# Changing an antibody Fv against UPF0235 protein E6H02_09830

The target is UPF0235 protein E6H02_09830, from the Terrabacteria group.

Target sequence: MKLLTGRMRVSVHVTPRARRAGIDRVEHNRFRVAVTAPPREGLANKAVVELLAEYFHVPRSRVRIIRGQAGRRKIVEISE

Starting Fv, with heavy and light chains each numbered sequentially: VH: QVQLQESGAELVRPGASVKLSCKASGYSFTFYYMNWVKQRPGQGLEWIGNIDPKKGETNYNQKFKDKATLTVDKSSNTAYIQLSSPTSEDSAVYYCTRPGPGLSYWGQGTTLTVSA VL: DIQLTQSPALMSASPGEKVTMTCSASSSVYFMYWYQQKPRSSPKPWIYLTSNLVSGVPARFSGSGSGTSYSLTISSMEAEDAATYYCQQSKNGRWTFGGGTKLELK

Backbone model:
């Protein structure tokens, strides 16, 4: 996955309370993400950010949820 | 095409500081961590640390915190590892590696020999 | 830091045998990476993100696991598979490697 302008936006469908954490890339910019954290907004969102930062091998500070903080469908930005 | 080109083999006397380089091409140098890995002859792999090339911030394995200094030069897309006060224990192959979601890329390795 | 324990340290297998080696983490990780290394050669990325084969890796290899327990399996041993295999994790940007499993041809 290549950055054109030092930023990348991906759509994410989140499953909270999963048996195990996981991430599948279903299209170039679309992911399914499972987290073990409960569906309380702050806990699941923190886990999503951590997992995506690990997946991309970037510092966590470069990963930010920019839309859908309260829902299972989110837009996440990875920027320099 | 991602490439990591490491500097050539080094032979140094104990105590003579040495700096090894890793020139990156084919990707956005500042986007991913750059990692360094040590392997002594006949031994396993040891993570030395990494550097965020954008900010210059580093994370070190505690074992190497007083031995290794990681830096980057963003203008030349080059990462460096400097080893202070080398001893025979520092004789090893040193790899730079840039992990990513699909592929990890590794340099070819630089052999450092610290000759008593 | 998260310690990785590989088992067994040394094993052998005849051609055609199924091989399974394990990597146990001292606490939960998200992904496991595996490397193959032959004598006098650099380590080669082999399996990434727990279960994905690096391009060019034979289909007889597979990776699996979650949490603290991960494995690498060869469905049918080939002579060229004799090597040392290392597992690696990267949680919070900090890497650790297992001590390796040396796989010999019997």
């Amino acid at each position: 996955m290549k950055l054109l302008t030092g930023r990348m936006r991906v759509s994410v469908h989140v499953t909270p309370r999963a048996r195990r954490a996981g991430i599948d890339r279903v299209e170039h910019n679309r992911f399914r993400v499972a987290v073990t954290a409960p569906p309380r907004e702050g806990l699941a969102n923190k886990a999503v950010v951590e997992l995506l930062a690990e997946y991309f091998h970037v510092p966590r500070s470069r990963v930010r949820i920019i839309r859908g903080q309260a829902g299972r469908r989110k837009i996440v930005e990875i920027s320099e | 095409q991602v490439q990591l080109q490491e500097s050539g083999a080094e032979l140094v006397r104990p105590g003579a500081s040495v700096k090894l380089s890793c020139k990156a091409s084919g990707y956005s140098f500042t986007f991913y961590y750059m990692n360094w890995v040590k392997q002594r002859p006949g031994q396993g792999l040891e993570w030395i640390g990494n550097i965020d090339p954008k900010k210059g911030e580093t994370n070190y394995n505690q074992k190497f915190k007083d031995k290794a200094t990681l830096t980057v030069d963003k203008s030349s897309n080059t990462a460096y590892i400097q080893l202070s006060s080398p001893t025979s224990e520092d004789s090893a192959v040193y790899y730079c590696t840039r992990p990513g979601p699909g592929l990890s890329y590794w340099g070819q390795g630089t052999t450092l020999t610290v000759s008593a | 830091d998260i310690q990785l324990t590989q088992s067994p340290a040394l094993m052998s297998a005849s051609p055609g045998e199924k091989v399974t080696m394990t990597c146990s983490a001292s606490s939960s990780v998200y992904f496991m990476y595996w490397y193959q290394q032959k004598p006098r050669s650099s380590p080669k990325p082999w399996i990434y993100l727990t279960s994905n084969l690096v391009s060019g890796v034979p289909a007889r290899f597979s990776g699996s696991g979650s949490g603290t327990s991960y494995s690498l399996t060869i469905s049918s041993m080939e002579a060229e598979d004799a090597a040392t295999y290392y597992c690696q994790q990267s949680k919070n940007g900090r890497w650790t490697f297992g001590g390796g499993t040396k796989l010999e041809l019997k």

All structures and binding outcomes here are computed predictions, not measurements.

## Round 1: light F31P

Q: Does light F31P make the binder stick better to the target?

A: No, predicted binding is worse, so the starting design remains the current lead. Light F31 in CDR-L1 rests against target I23, L51, E54 and Y55, whereas proline holds no lasting contact. Neighbouring light Y30 picks up target G22 and I23, but apparently cannot compensate on this largely hydrophobic patch.

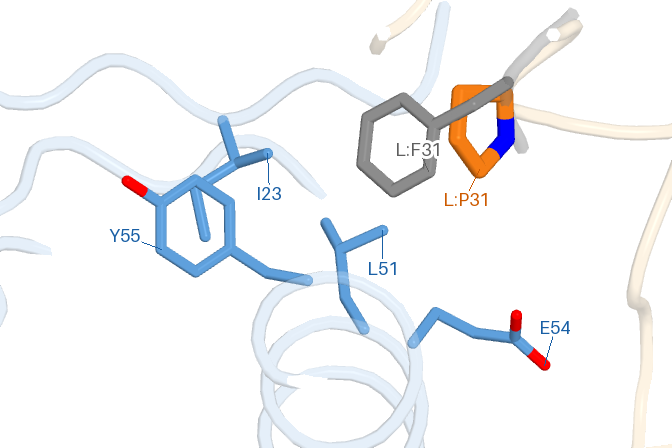
Light F31P, with the old side chain gray, the new one orange, and target I23, L51, E54 and Y55 blue. In every panel, a dashed line is a polar contact in that particular model; the text follows the consensus of the predictions, so the two can differ.

## Round 2: heavy S28H

Q: Does heavy S28H raise binding?

A: It doesn't; predicted binding is flat, and serine stays. Both residues hydrogen-bond from CDR-H1 to target E80. Histidine also leans against that glutamate, to no evident benefit.

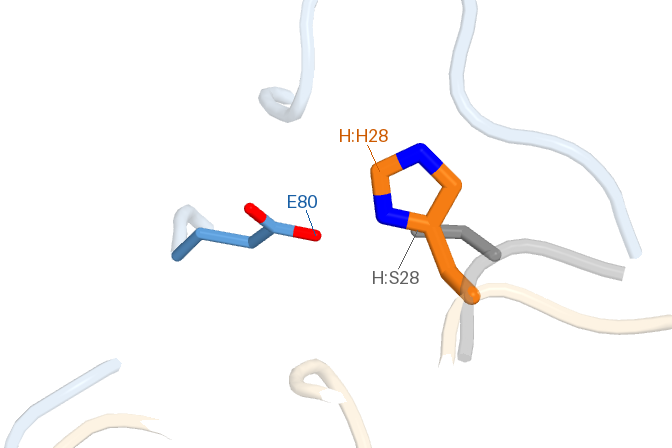
Heavy S28H beside target E80.

## Round 3: light L49K and N92S

Q: Which binds more strongly, the current lead or a variant with light L49K and N92S?

A: The variant is predicted to be stronger and becomes the current lead. In CDR-L2, light K49 keeps leucine's contact with target Y55 and adds a hydrogen bond to its backbone. In CDR-L3, light S92 retains the bond from its own backbone to target E54, while heavy F31 gains contact with target R62. Lysine's hydrocarbon stem and polar tip may explain the gain, but neither change is tested alone.

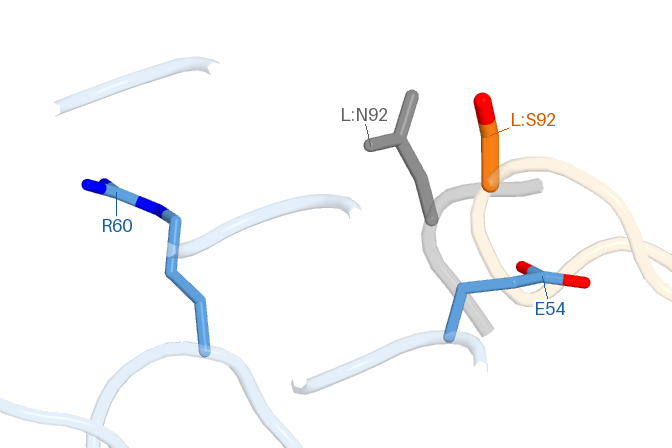
Light N92S with target E54 and R60.

## Round 4: heavy G100I

Q: What is the effect of heavy G100I on binding?

A: Negative, as modelled, so glycine stays. This CDR-H3 glycine grazes target Y55, F56 and H57, and isoleucine only brushes M1, L3 and H57. The contacts explain little; perhaps a branched side chain disfavors the loop shape that glycine allows.

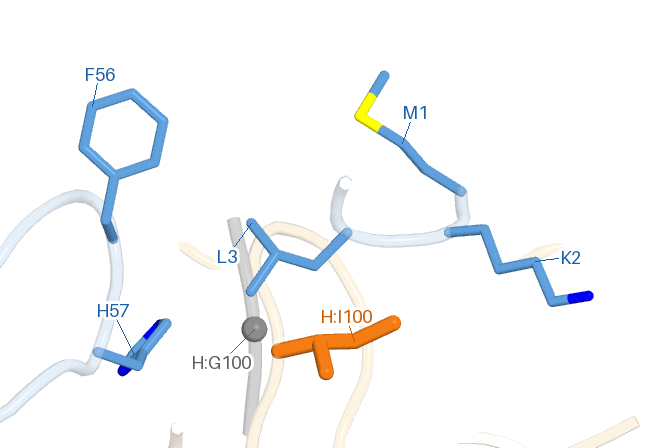
Heavy G100I with target M1, L3, F56 and H57.

## Round 5: heavy P101F

Q: Does heavy P101F improve complementarity at the interface?

A: No, predicted binding worsens sharply, and the change is dropped. Proline in CDR-H3 lies against target Y55 and F56, while phenylalanine keeps only F56. Hydrogen bonds from heavy T30 to target E80 and light S92 to target E54 also disappear. The compact, rigid proline probably both fits this surface and braces the loop.

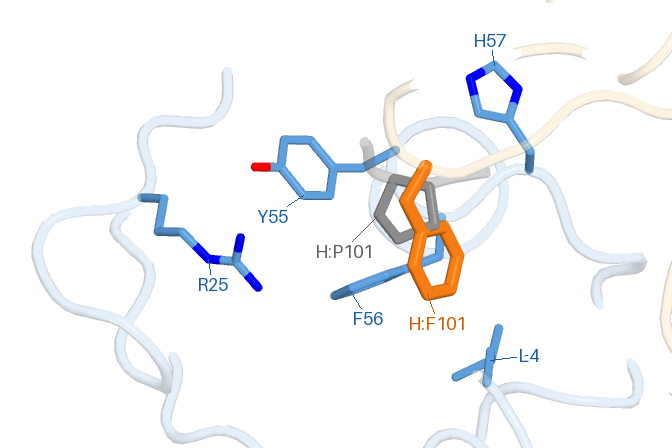
Heavy P101F with target Y55, F56 and H57.

## Round 6: light Y33S and S92N

Q: Do light Y33S and S92N help the binder hold the target?

A: No, predicted binding stays roughly where it was, and neither is kept. Serine in CDR-L1 gives up tyrosine's packing and hydrogen bond with target H57. Light N92 preserves the backbone bond to target E54, though light S90 loses its bond there. The contacts do not explain why these losses cost so little.

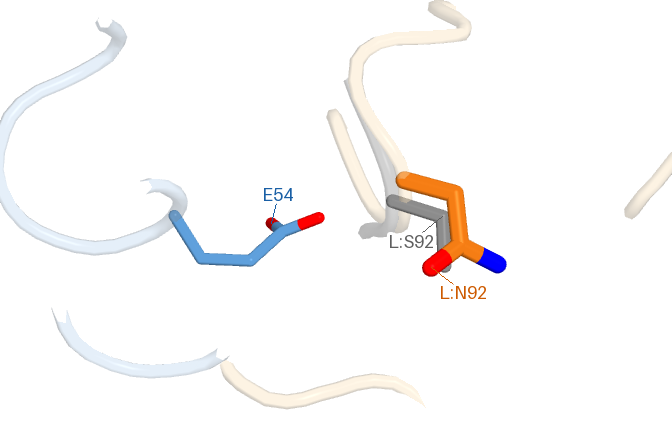
Light S92N beside target E54.

## Round 7: light Y30A

Q: Would you say light Y30A raises binding?

A: It does in the prediction, and alanine joins the current lead. The CDR-L1 tyrosine presses against target A21, L51 and E54, whereas alanine only skims the last two. Light S92 also loses its backbone bond to target E54. Lost contacts do not explain a gain, but the large ring may crowd this edge of the site.

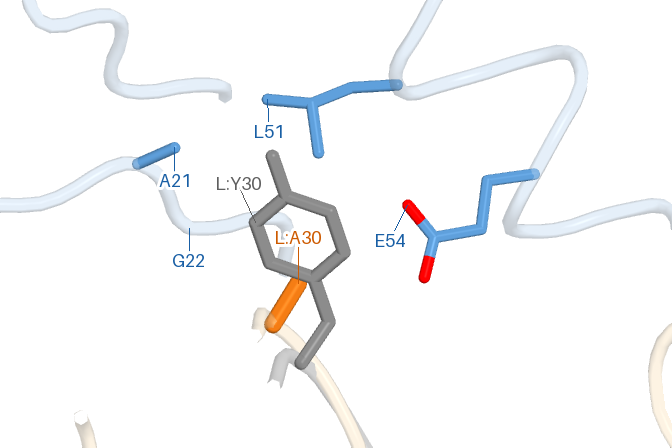
Light Y30A with target A21, G22, L51 and E54.

## Round 8: heavy Y32A and Y33H

Q: How does a variant with heavy Y32A and Y33H rank against the current lead?

A: The current lead is predicted to bind far more strongly and is retained. Both CDR-H1 tyrosines cover target V58, and neither replacement does, although histidine still meets P59. Heavy S28 and T30 also lose their hydrogen bonds to target E80. Uncovering the hydrophobic valine may unsettle the whole loop.

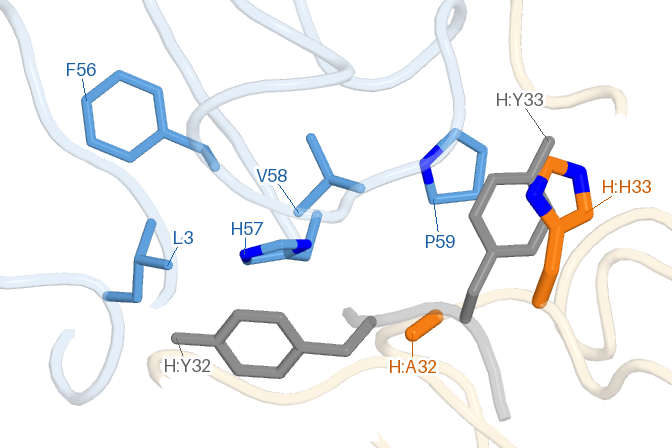
Heavy Y32A and Y33H with target H57, V58 and P59.

## Round 9: heavy G102E

Q: What effect does heavy G102E have on binding?

A: Neutral, as computed, so glycine remains. This CDR-H3 position has no stable target contact, and glutamate merely grazes target M1. Hydrogen bonds from heavy Y33 to target H57 and light S90 to target E54 vanish without apparent cost.

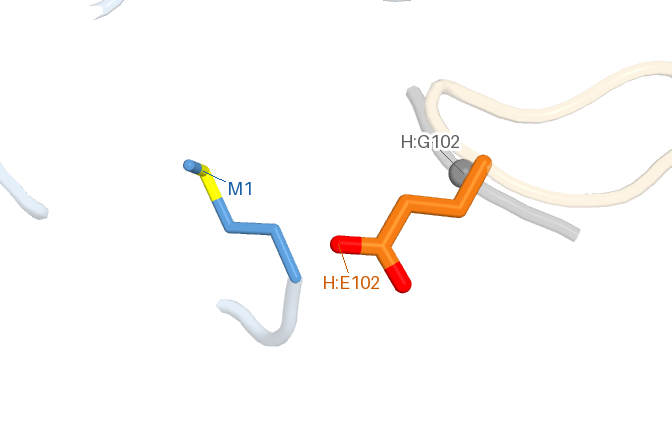
Heavy G102E near target M1.

## Round 10: heavy Y27F and light F31L

Q: Do heavy Y27F and light F31L improve the fit to the target?

A: Yes, predicted binding improves, and both enter the current lead. Heavy position 27 in CDR-H1 makes no lasting target contact with either ring. Light L31 keeps target I23 and Y55 but lets go of E54. Leucine may suit the hydrophobic pair without crowding the glutamate, though an indirect effect of heavy F27 is also possible.

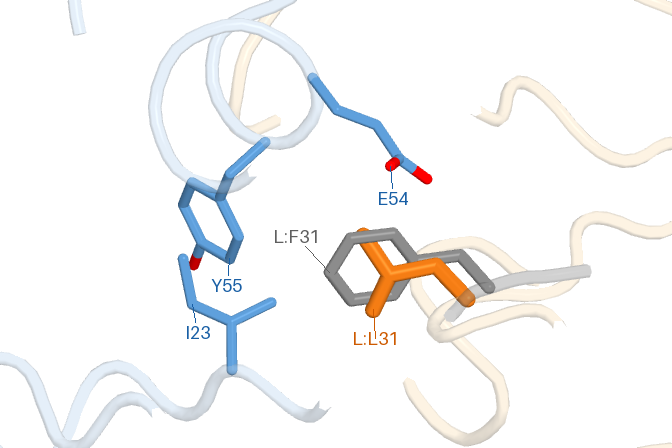
Light F31L with target I23, E54 and Y55.

## Round 11: heavy Y33H

Q: Does heavy Y33H alone make the binder stick better?

A: No, expected binding is about the same, and tyrosine stays. Histidine keeps the contact with target P59 and the backbone-to-backbone bond with H57, but leaves V58. Heavy F31 also loses its backbone bond to target R62. This tolerance suggests that round 8's drop comes from heavy Y32A or the combination, although the current lead has since changed.

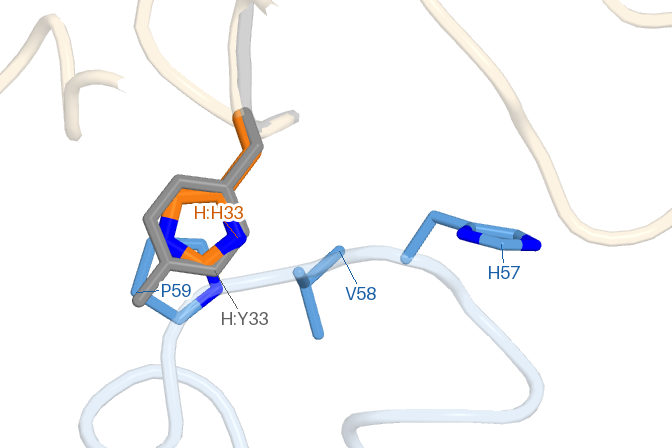
Heavy Y33H with target H57, V58 and P59.

## Round 12: heavy F27L and light L31T

Q: Do heavy F27L and light L31T raise binding?

A: They don't; they lower predicted binding greatly and are discarded. Heavy position 27 still has no stable target contact. Light T31 loses leucine's hold on target I23 and Y55, and heavy P101 comes away from target Y55 and F56. Threonine is probably too short and polar for this patch, echoing the contact loss in round 1, but heavy L27 may contribute.

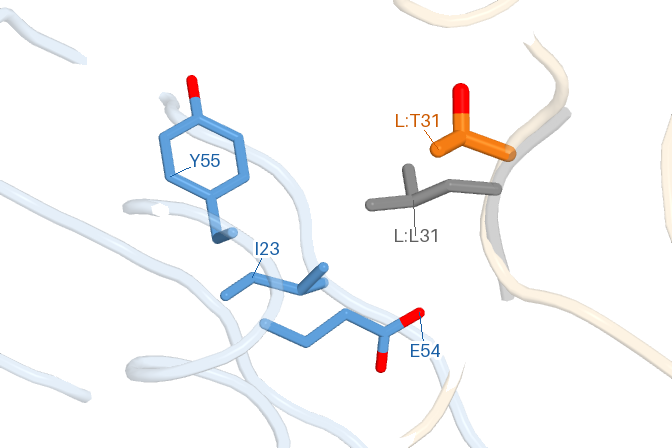
Light L31T with target I23, E54 and Y55.

## Round 13: heavy S28Y

Q: Which binds more strongly, heavy S28Y or the current lead?

A: The current lead, by a wide predicted margin, so it stays. Serine hydrogen-bonds to target E80, but the tyrosine variant cannot be placed reliably, leaving its contacts unknown. Histidine is tolerated here, so any size limit presumably lies beyond that smaller ring.

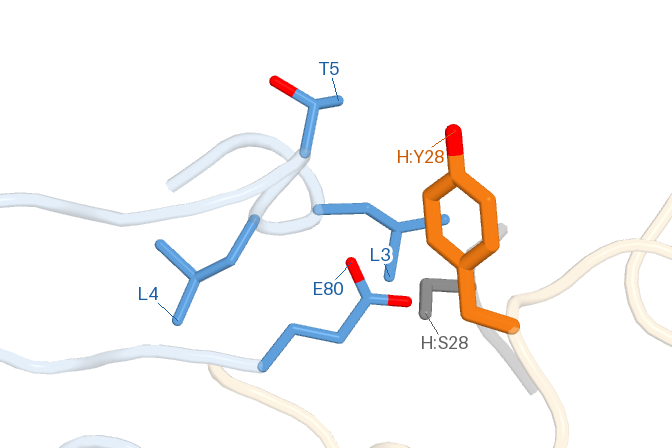
Heavy S28Y with target L3, L4, T5 and E80.

## Round 14: light A30F and S90H

Q: Briefly, how do light A30F and S90H affect binding?

A: Very negatively, in the prediction, and neither is kept. Both replace small residues that hardly reach the target. Phenylalanine spreads over target G22, I23, L51, E54 and Y55, while histidine in CDR-L3 meets target E54 and H57 and bonds to the E54 backbone. Meanwhile, heavy F31 and Y33 lose backbone bonds, and heavy P101 leaves target Y55. Extra light-chain bulk may lever the target away from the heavy chain.

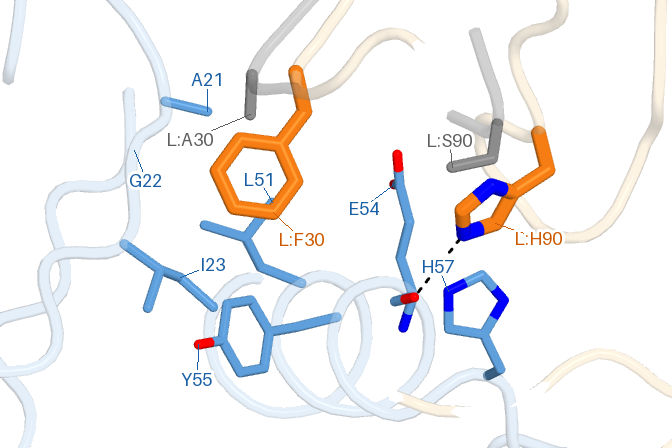
Light A30F and S90H with target I23, L51, E54, Y55 and H57.

## Round 15: heavy Y32W and Y33R

Q: Do heavy Y32W and Y33R make the interface more complementary?

A: No, modelled binding is far worse, and both tyrosines stay. Tryptophan still covers target V58, but arginine keeps only P59, losing V58 and the backbone bond with H57. Heavy T30, F31 and P101 lose interactions too. Tryptophan's bulk or arginine's charge could disturb the loop; this pair cannot separate them.

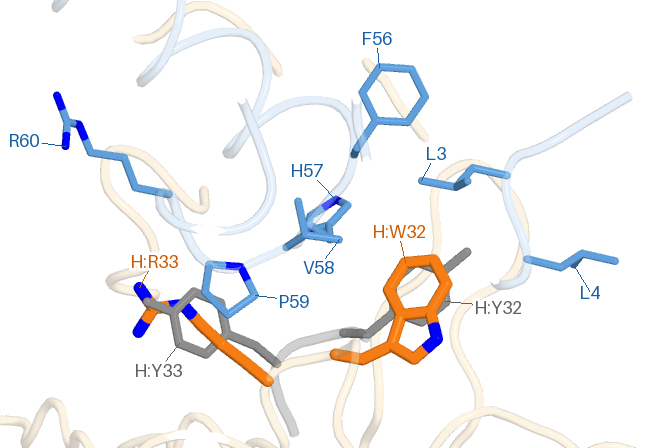
Heavy Y32W and Y33R with target H57, V58, P59 and R60.

## Round 16: heavy G26S and light S92M

Q: Does the binder grip better with heavy G26S and light S92M?

A: No, predicted binding hardly moves, and the current lead stands. In CDR-H1, serine loses glycine's backbone bond to target K2, and heavy S28 releases target E80. Light M92 trades a faint touch on target E54 for packing against E50, and heavy Y32 gains target F56. Gains and losses may cancel.

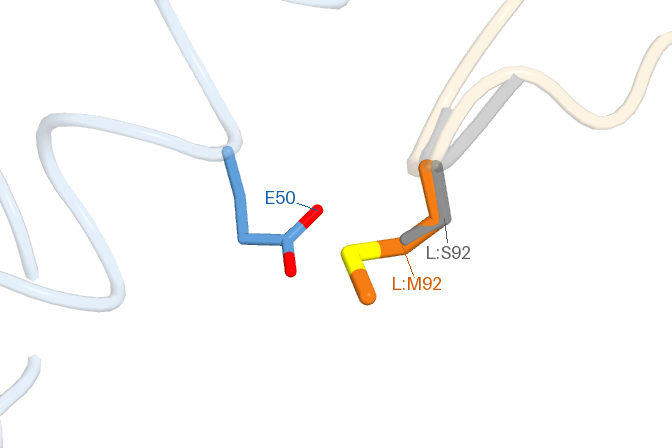
Light S92M beside target E50.

## Round 17: light S90Q

Q: Does light S90Q increase binding?

A: It doesn't; it lowers predicted binding, so serine remains. Serine only skims target E54 and H57, whereas glutamine hydrogen-bonds to H57. That histidine gains bonds with heavy G100 and light K49 but loses those with heavy Y33 and light Y33. Heavy P101 also leaves target Y55. The longer side chain seems to force a less favorable arrangement.

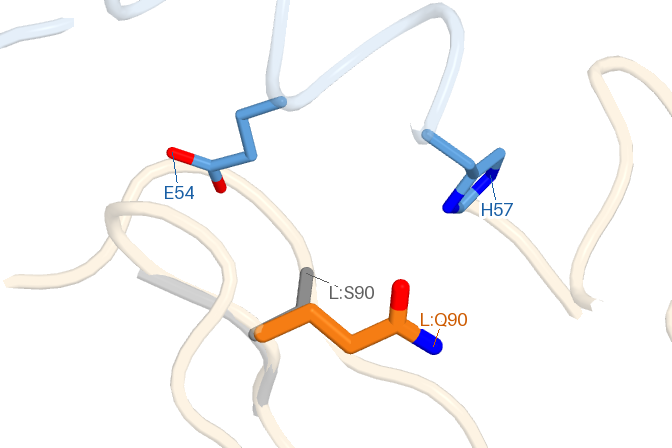
Light S90Q with target E54 and H57.

## Round 18: heavy S28N and light S90D

Q: Does a variant with heavy S28N and light S90D outrank the current lead?

A: No, the current lead is expected to bind far more strongly, and both changes are dropped. Heavy N28 preserves the hydrogen bond to target E80. Light D90 touches and bonds to target H57, but puts a negative charge beside E54. Repulsion is a plausible cause, though neither change is isolated.

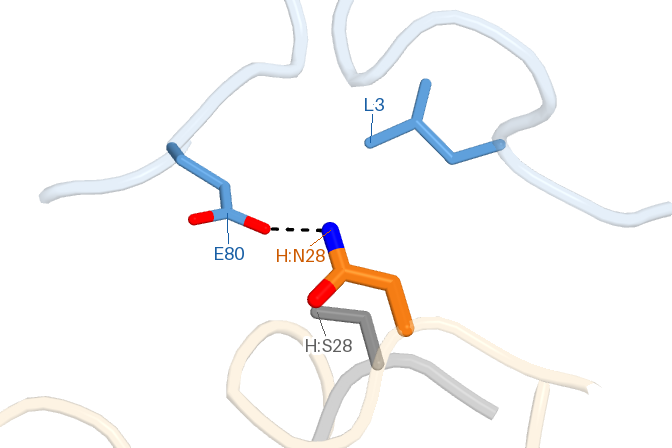
Heavy S28N with target L3 and E80.

## The design with heavy Y27F and light Y30A, F31L, L49K and N92S

The best design is the one from round 10. It is predicted to bind far better than the start, with a confidently modelled interface.

Final sequence: VH: QVQLQESGAELVRPGASVKLSCKASGFSFTFYYMNWVKQRPGQGLEWIGNIDPKKGETNYNQKFKDKATLTVDKSSNTAYIQLSSPTSEDSAVYYCTRPGPGLSYWGQGTTLTVSA VL: DIQLTQSPALMSASPGEKVTMTCSASSSVALMYWYQQKPRSSPKPWIYKTSNLVSGVPARFSGSGSGTSYSLTISSMEAEDAATYYCQQSKSGRWTFGGGTKLELK

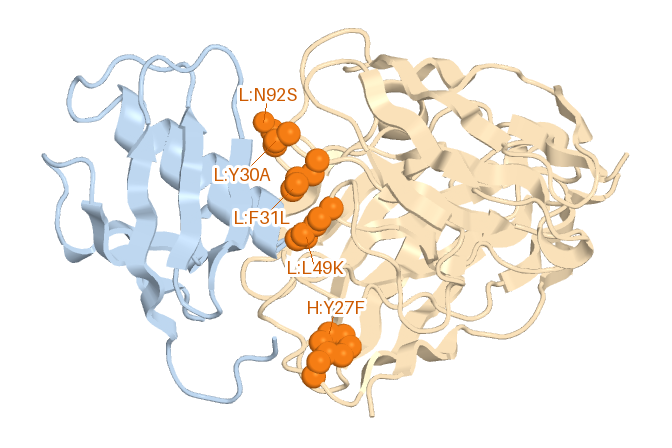
The whole final complex, with the target pale blue, the binder pale orange and side chains that differ from the start as orange spheres.

## What this target wants

The predictions favor preserving the heavy chain's hold. Heavy F31 covers target L3, V58 and I78, while heavy Y32 and Y33 add rings over target V58 and P59, with histidine tolerated at 33. Small, polar heavy S28 and T30 bond to target E80, and acidic heavy D52 forms a salt bridge with target R62. Heavy G100 and P101 appear to suit the surface around target Y55 and F56.

On the light chain, the favored design has a hydrophobic leucine at 31 against target I23 and Y55, a lysine at 49 that both packs and bonds with target Y55, and small residues at 30 and 90.

The predictions argue against proline or threonine at light 31, negative charge near target E54, removing the ring at heavy 32, tyrosine at heavy 28, and bulk at heavy 100 or 101, although some of this rests on paired changes. Extra light-chain contacts appear unhelpful when they come at the expense of the heavy chain's fit.